Editing a minibinder against a Nitrososphaerota (p)ppGpp synthetase/hydrolase

Target sequence: MATLDECEAYARFKEADIPFCMGVVFRLKSIGITHEQILCTAILAQTKSTFDELFERFGRDIAVMVTSITVDQTVPKARRELVYFEQLQQAPWEAVLVKLCEISANLKVIKESELTRNKRRKLLTQNIQLLKVLKKNISENQDKLLGLPKLLEGANETIAHFGRPPINFE

Starting binder, 77 residues: MDLSDRELVRAFLSSRPSSPDGRGYARELKRRLTNPEAQDRVVRYAKEEGDRSLLYYVAFMLRNRAIRRELLRLAAA

Predicted complex (target, then binder):
Amino acid sequence: MATLDECEAYARFKEADIPFCMGVVFRLKSIGITHEQILCTAILAQTKSTFDELFERFGRDIAVMVTSITVDQTVPKARRELVYFEQLQQAPWEAVLVKLCEISANLKVIKESELTRNKRRKLLTQNIQLLKVLKKNISENQDKLLGLPKLLEGANETIAHFGRPPINFE
Amino acid sequence: MDLSDRELVRAFLSSRPSSPDGRGYARELKRRLTNPEAQDRVVRYAKEEGDRSLLYYVAFMLRNRAIRRELLRLAAA
């Protein structure tokens, strides 16, 4: 039922970063994802919408996928990161693909933008941590999608470019 | 809706998620999860069925984080 056009219009209403959303969609397509609900998840994940809002507008599958990969702001700050990482480790594979493409898009921004050295290092560290959180799921499922190894290789190229050890997804 | 909690879970599982019927069952399930006794039954039935979509859906509808974590682990297994 949901289309990319509908999801983009909703994301504009929610004042999401549309260029970033479409960059994630582009990356999903580049690794072979054509399923529109997965592509819509990439857009809707940037809208700061609640599970209930997503369910009512776009259905249960989209609501589950988006919620699986977004931070739950109702968790107290001190526990928020731990709860988020645990949730990511349990996310369905299709949602993990969306998150991985978000990380890929973030790494491109980190490499190409004019960030201060401190901001760049902080953002790079955060995205490396996310890859490590997802490492087991990626390792178990990477054979399922032929385009994924090249995307992972690109992520490690950026990591190495900034002097950080690459991540072994074997 | 006249379905028992178990009948509702099974109707949810047998319906297409995006169909009018499938969305109706999902919405009714959400409504019943606000009742503690119905919540306990639905959680039990979701574990018995073992269906990934049901487990994720019920987990994210619940406010109890311990039960949510348990259901998410089962869904991911």

The target was the bifunctional (p)ppGpp synthetase/guanosine-3',5'-bis(diphosphate) 3'-pyrophosphohydrolase from Nitrososphaerota, or possibly one domain of it. Every structure and outcome here was computed, and none was confirmed by experiment.

In the starting model, the binder's fourth helix laid Y56, Y57, F60 and M61 across a largely helical target surface that included F51, F55 and V64. From its second helix, A26 touched target F55 and K30 paired with target D52, while binder F12 and P17 rested against target R60. The fifth helix reached target T74, D72 and E86 through R65, R68 and R69, and met target Q90 with L72 and A76. All edits were to the binder.

Where R23→M was made, in the second helix, predicted affinity climbed. The arginine had only grazed target F55, whereas methionine packed against it. A flexible, uncharged side chain was presumably a better partner for that aromatic ring. This mutant became the current lead.

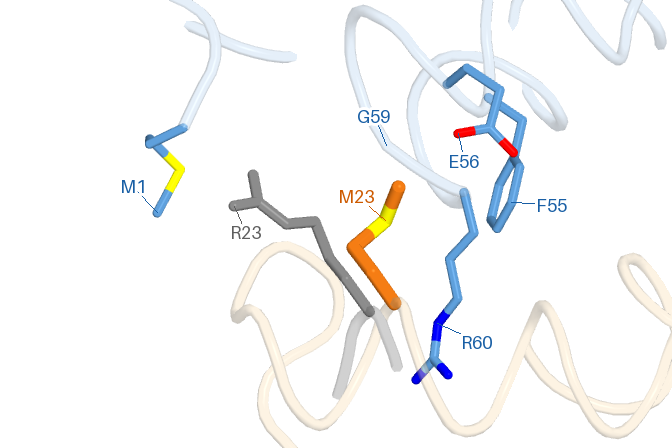
R23→M near target M1, F55, E56, G59 and R60, with the old side chain gray, the new one orange and target residues blue. The close-ups each come from a single predicted structure, whose polar contacts are dashed; the description keeps to bonds found in a majority of the models.

The K30→V mutant was predicted to bind far less strongly than the current lead. Lysine had formed a salt bridge with target D52, and with valine the binder could no longer be placed reliably. Valine is short, neutral and a poor helix former, so both the lost charge pair and a less stable second helix may have contributed. K30 stayed.

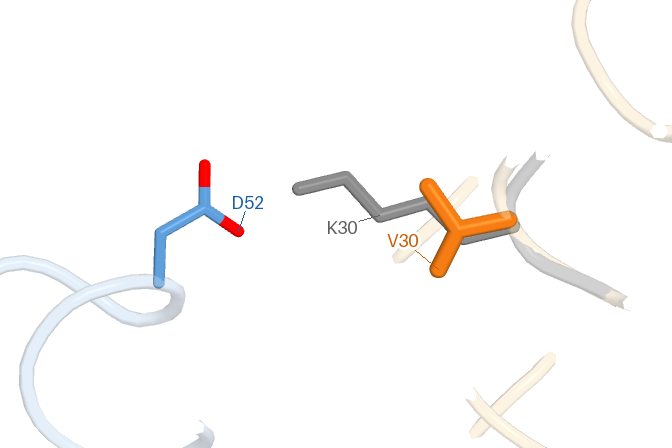
K30→V overlaid on the earlier pose, beside target D52.

My read on A76→D, from the prediction, was a large loss in affinity. Alanine, near the end of the fifth helix, had sat against target Q90, and the mutant had no dependable docking position. A carboxylate is costly to strip of water, which could make it a poor fit for a close contact. The edit was dropped.

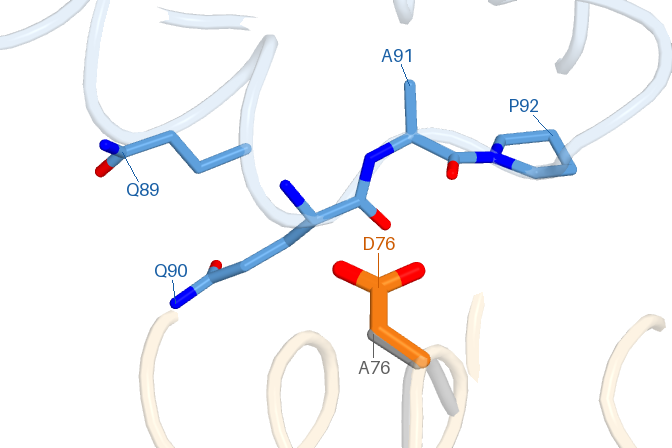
A76→D overlaid on the earlier pose, with target Q89, Q90, A91 and P92.

With F12→R in the first helix, the binder was expected to bind much worse. Phenylalanine had leaned on target R60, and no convincing complex emerged with arginine there. Repulsion between two positive side chains was a plausible cause. The current lead kept F12.

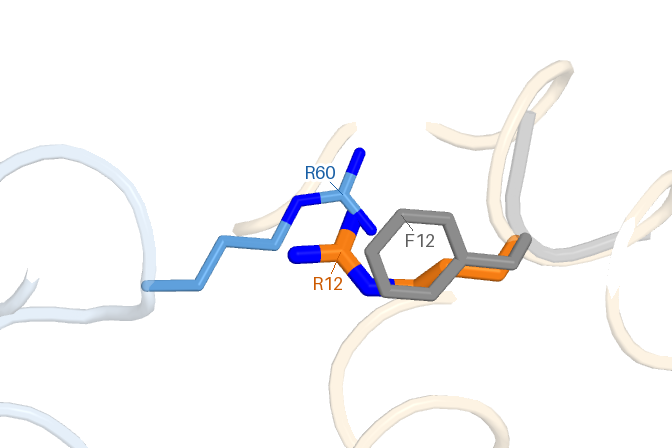
F12→R overlaid on the earlier pose, next to target R60.

Where L72→A was made, modelled affinity fell sharply. This fifth-helix leucine had packed against target Q90, and trimming it to a methyl group left the binder's placement uncertain. That end of the interface seemed to need a side chain long enough to reach the glutamine, and leucine was retained.

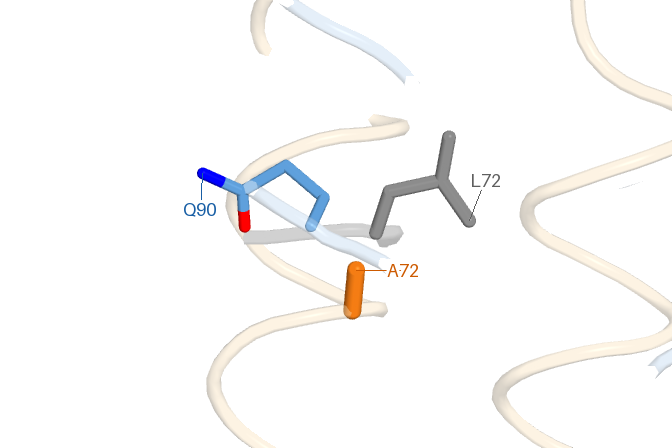
L72→A beside target Q90.

The M23→F mutant was predicted to bind far less strongly. Phenylalanine kept methionine's contact with target F55 and added one with target E56, but elsewhere binder R65 ended up near target R79, a like charge. The rigid ring may have shifted the binder into a less favorable position. Methionine remained.

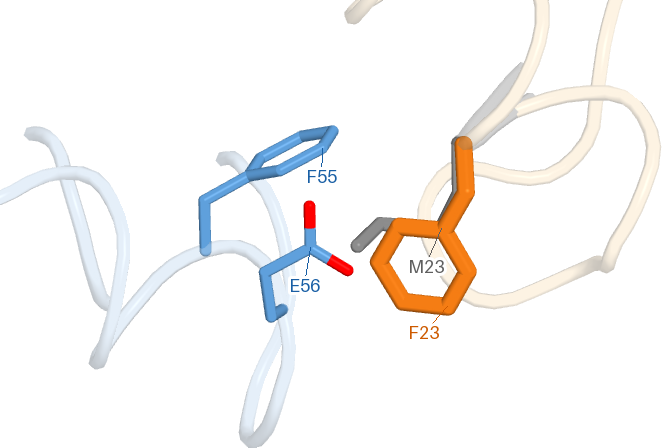
M23→F with target F55 and E56, the old binder overlaid on the new pose.

For A76→L, my read was a steep drop in predicted affinity. Alanine's fit against target Q90 again gave way to an unreliable model of the complex. Since a charged and a hydrophobic replacement both fared badly, lack of room was the simplest shared explanation. Alanine stayed.

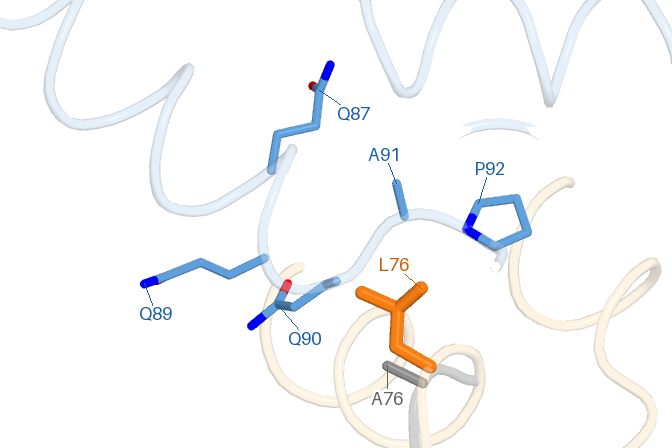
A76→L overlaid on the earlier pose, among target Q87, Q89, Q90, A91 and P92.

With Y57→F in the fourth helix, the binder was expected to bind far better. In the current lead, tyrosine had packed against target F51 and F55; phenylalanine held both and also reached target R60. Binder K30 gained contact with target F55 and a salt bridge to target E56, and binder R65 gained a hydrogen bond to the backbone of target T74. Removing the hydroxyl probably let the ring settle into this nonpolar patch. The mutant, carrying R23→M and Y57→F, became the current lead.

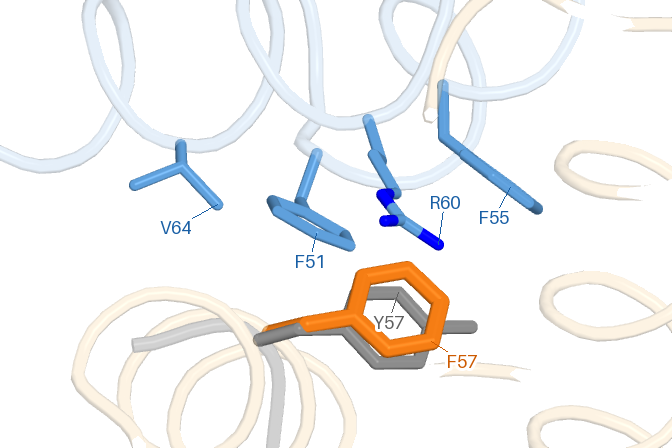
Y57→F among target F51, F55, R60 and V64.

Where S15→A was made, predicted affinity was essentially preserved. This loop residue only brushed target R60 as either serine or alanine, so its hydroxyl apparently contributed little. The edit was not carried forward.

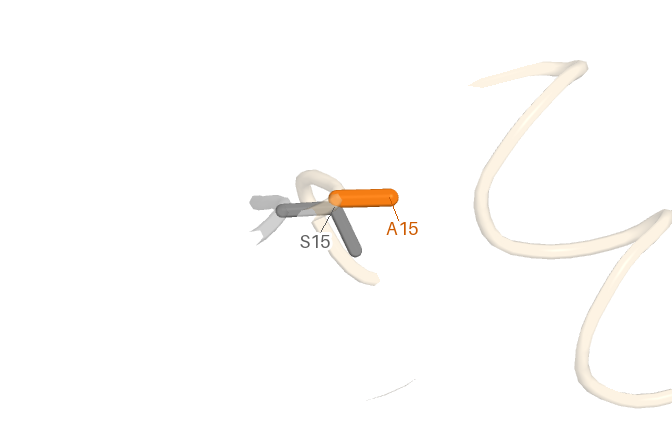
S15→A, with no target residue close enough to draw.

The I67→L mutant was predicted to bind about as strongly as the current lead. Although it lay in the fifth helix among interface residues, neither side chain made a consistent target contact, which likely explained the tolerance. Isoleucine was kept.

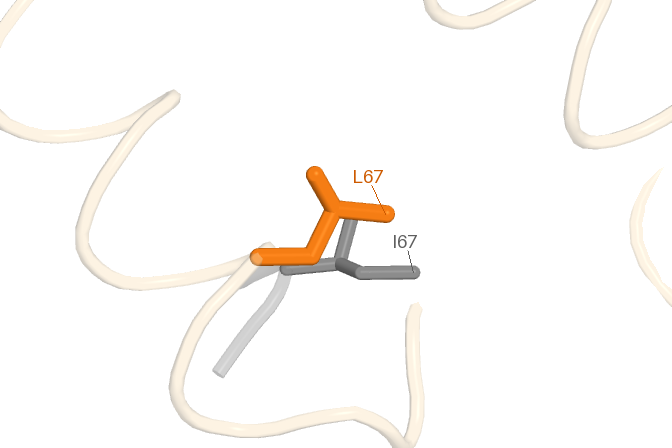
I67→L, with no target residue in drawing range.

I read F60→D as a large loss in computed affinity. The fourth-helix phenylalanine had covered target F51, V64, T67 and S68, whereas aspartate touched F51 and hydrogen-bonded to T67. Binder R52 gained a salt bridge to target E94 and binder Y56 a contact with target A91, but binder K30, R65 and R68 lost polar links to target E56, T74 and D72, respectively. A small charged group apparently could not replace a broad nonpolar ring at the center of the site. F60 stayed.

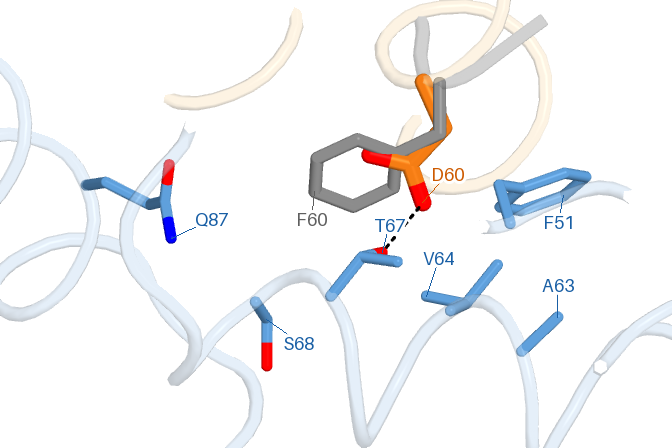
F60→D among target F51, A63, V64, T67, S68 and Q87.

With R27→N in the second helix, the binder was expected to bind worse. Arginine had lain against target F55 while forming a salt bridge with target E56. Asparagine kept only the packing, suggesting that the charge pair was useful. The edit was set aside.

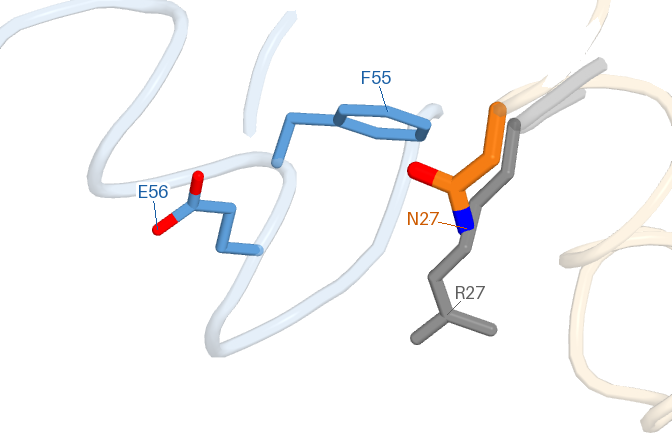
R27→N beside target F55 and E56.

Where R73→Y was made, modelled affinity held about level. Both side chains only skimmed target Q90 from the fifth helix, probably too lightly for the change from charged to aromatic to matter. The current lead was unchanged.

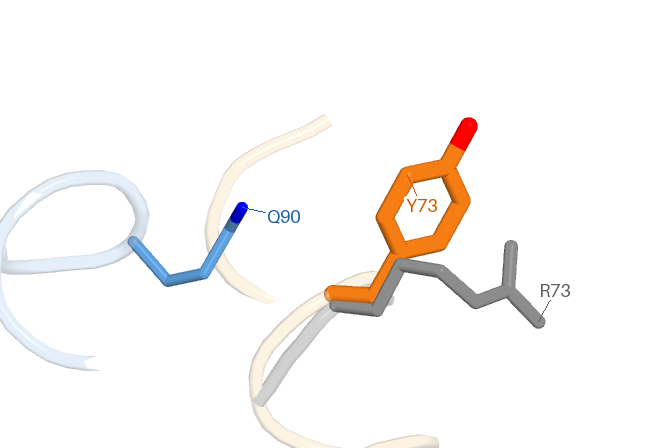
R73→Y near target Q90.

The L72→Q mutant was predicted to bind less strongly. Leucine's packing against target Q90 became glancing contact with target Q87 and Q90. The backbone of binder F12 gained a hydrogen bond to target R60 and binder R52 paired with target E94, while binder K30 lost its bridge to target E56. Taken with the alanine result, this suggested that position 72 needed nonpolar bulk as well as length. Leucine stayed.

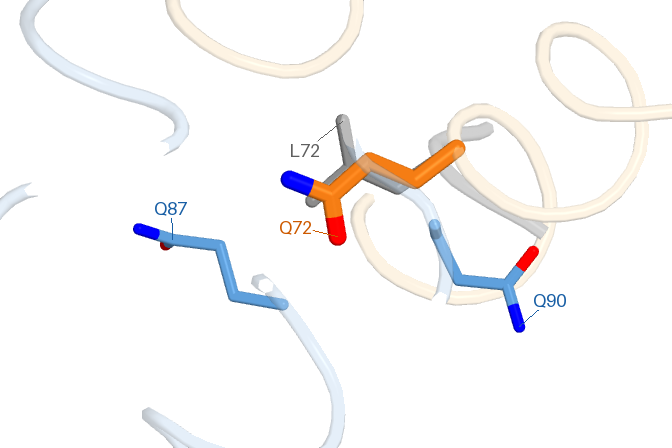
L72→Q beside target Q87 and Q90.

My read on M61→R was a large predicted loss in affinity. Like methionine, arginine packed against target F51 from the fourth helix, and it added a salt bridge to target D52. However, binder R65 lost its hydrogen bond to the target T74 backbone and its contact with target V75. Accommodating the long charged side chain may have disturbed that other edge of the site. The edit was not kept.

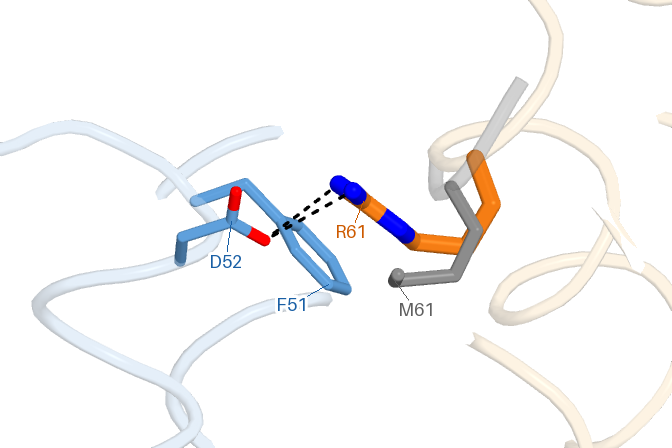
M61→R next to target F51 and D52.

With K30→F in place, the binder was expected to bind worse. Lysine had by now been bridging to target D52 and E56 and resting on target F55, while phenylalanine merely lay against D52. As with valine, the likely problem was removing a positive charge from an acidic neighborhood. Lysine remained.

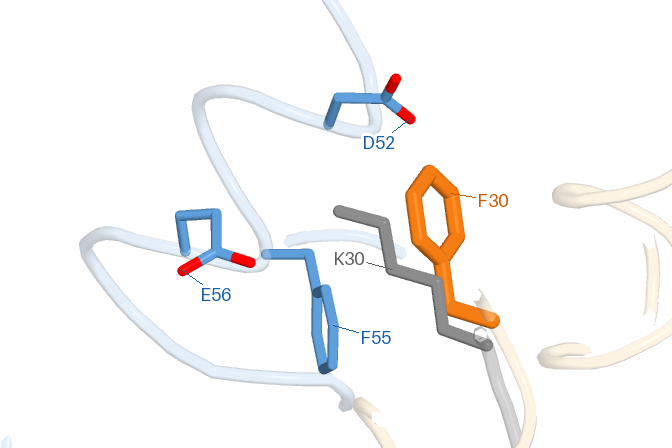
K30→F with target D52, F55 and E56.

Where F12→A was made, predicted affinity was roughly preserved. Alanine scarcely reached target R60, where the ring had packed, and binder R65 lost its bond to the target T74 backbone. Meanwhile, binder S53 gained hydrogen bonds to target R60 and D61, and binder R73 paired with target E86, perhaps compensating. The ring thus looked dispensable, and the earlier arginine result more likely reflected what had been added. The current lead stood.

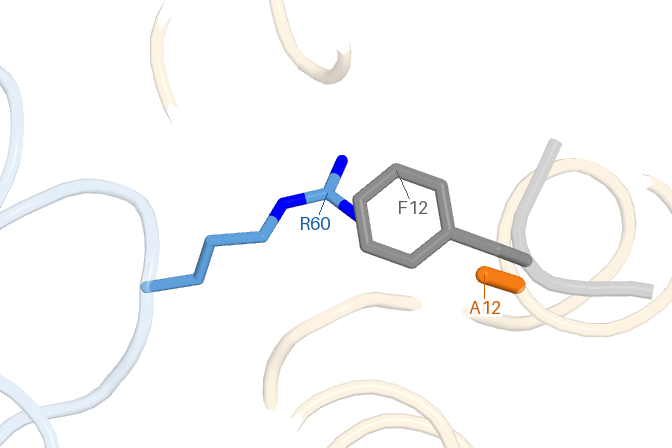
F12→A beside target R60.

The M61→S mutant was predicted to bind more strongly. Serine made only faint contact with target F51, where methionine had packed, and binder K30 lost its bridge to target E56, so the contacts did not explain the gain. A small residue may simply have left neighboring side chains more room, which would also fit the arginine result. This mutant became the current lead.

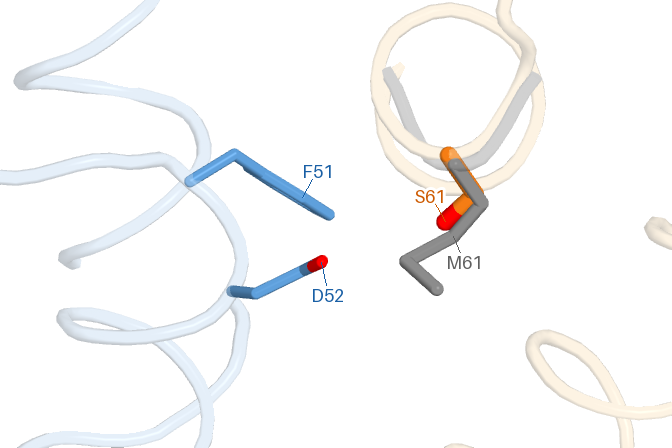
M61→S near target F51 and D52.

The best design overall carried R23→M, Y57→F and M61→S. It was predicted to bind far better than the starting binder, with a confidently modelled interface.

Final sequence: MDLSDRELVRAFLSSRPSSPDGMGYARELKRRLTNPEAQDRVVRYAKEEGDRSLLYFVAFSLRNRAIRRELLRLAAA

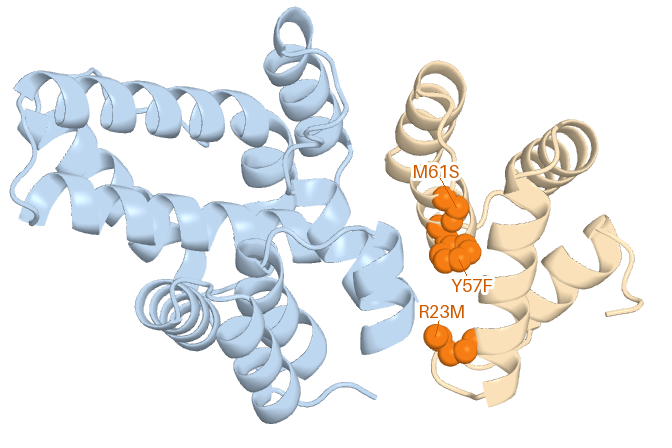
The whole final complex, with the target pale blue, the binder pale orange and the side chains changed by R23→M, Y57→F and M61→S as orange spheres.

For this target, the predictions favored a nonpolar center, with binder F57 and F60 covering the patch around target F51, F55 and V64, and a flexible M23 alongside. They favored long positive side chains at binder 27 and 30, facing target E56 and D52, and leucine at 72 with a small alanine at 76 against target Q90. Serine was the best residue tried at binder 61. Binder Y56, R65, R68 and R69 also contacted the target in the final model but were never edited, while positions 15, 67 and 73 tolerated the swaps tried.

On the binder, the predictions argued against a hydroxyl on the ring at 57, aspartate at 60, arginine at 12 or 61, phenylalanine at 23, neutral replacements at 27 or 30, a smaller or polar residue at 72, and extra bulk at 76. An added contact or salt bridge did not by itself signal better predicted binding, so each edit was best judged across the whole interface.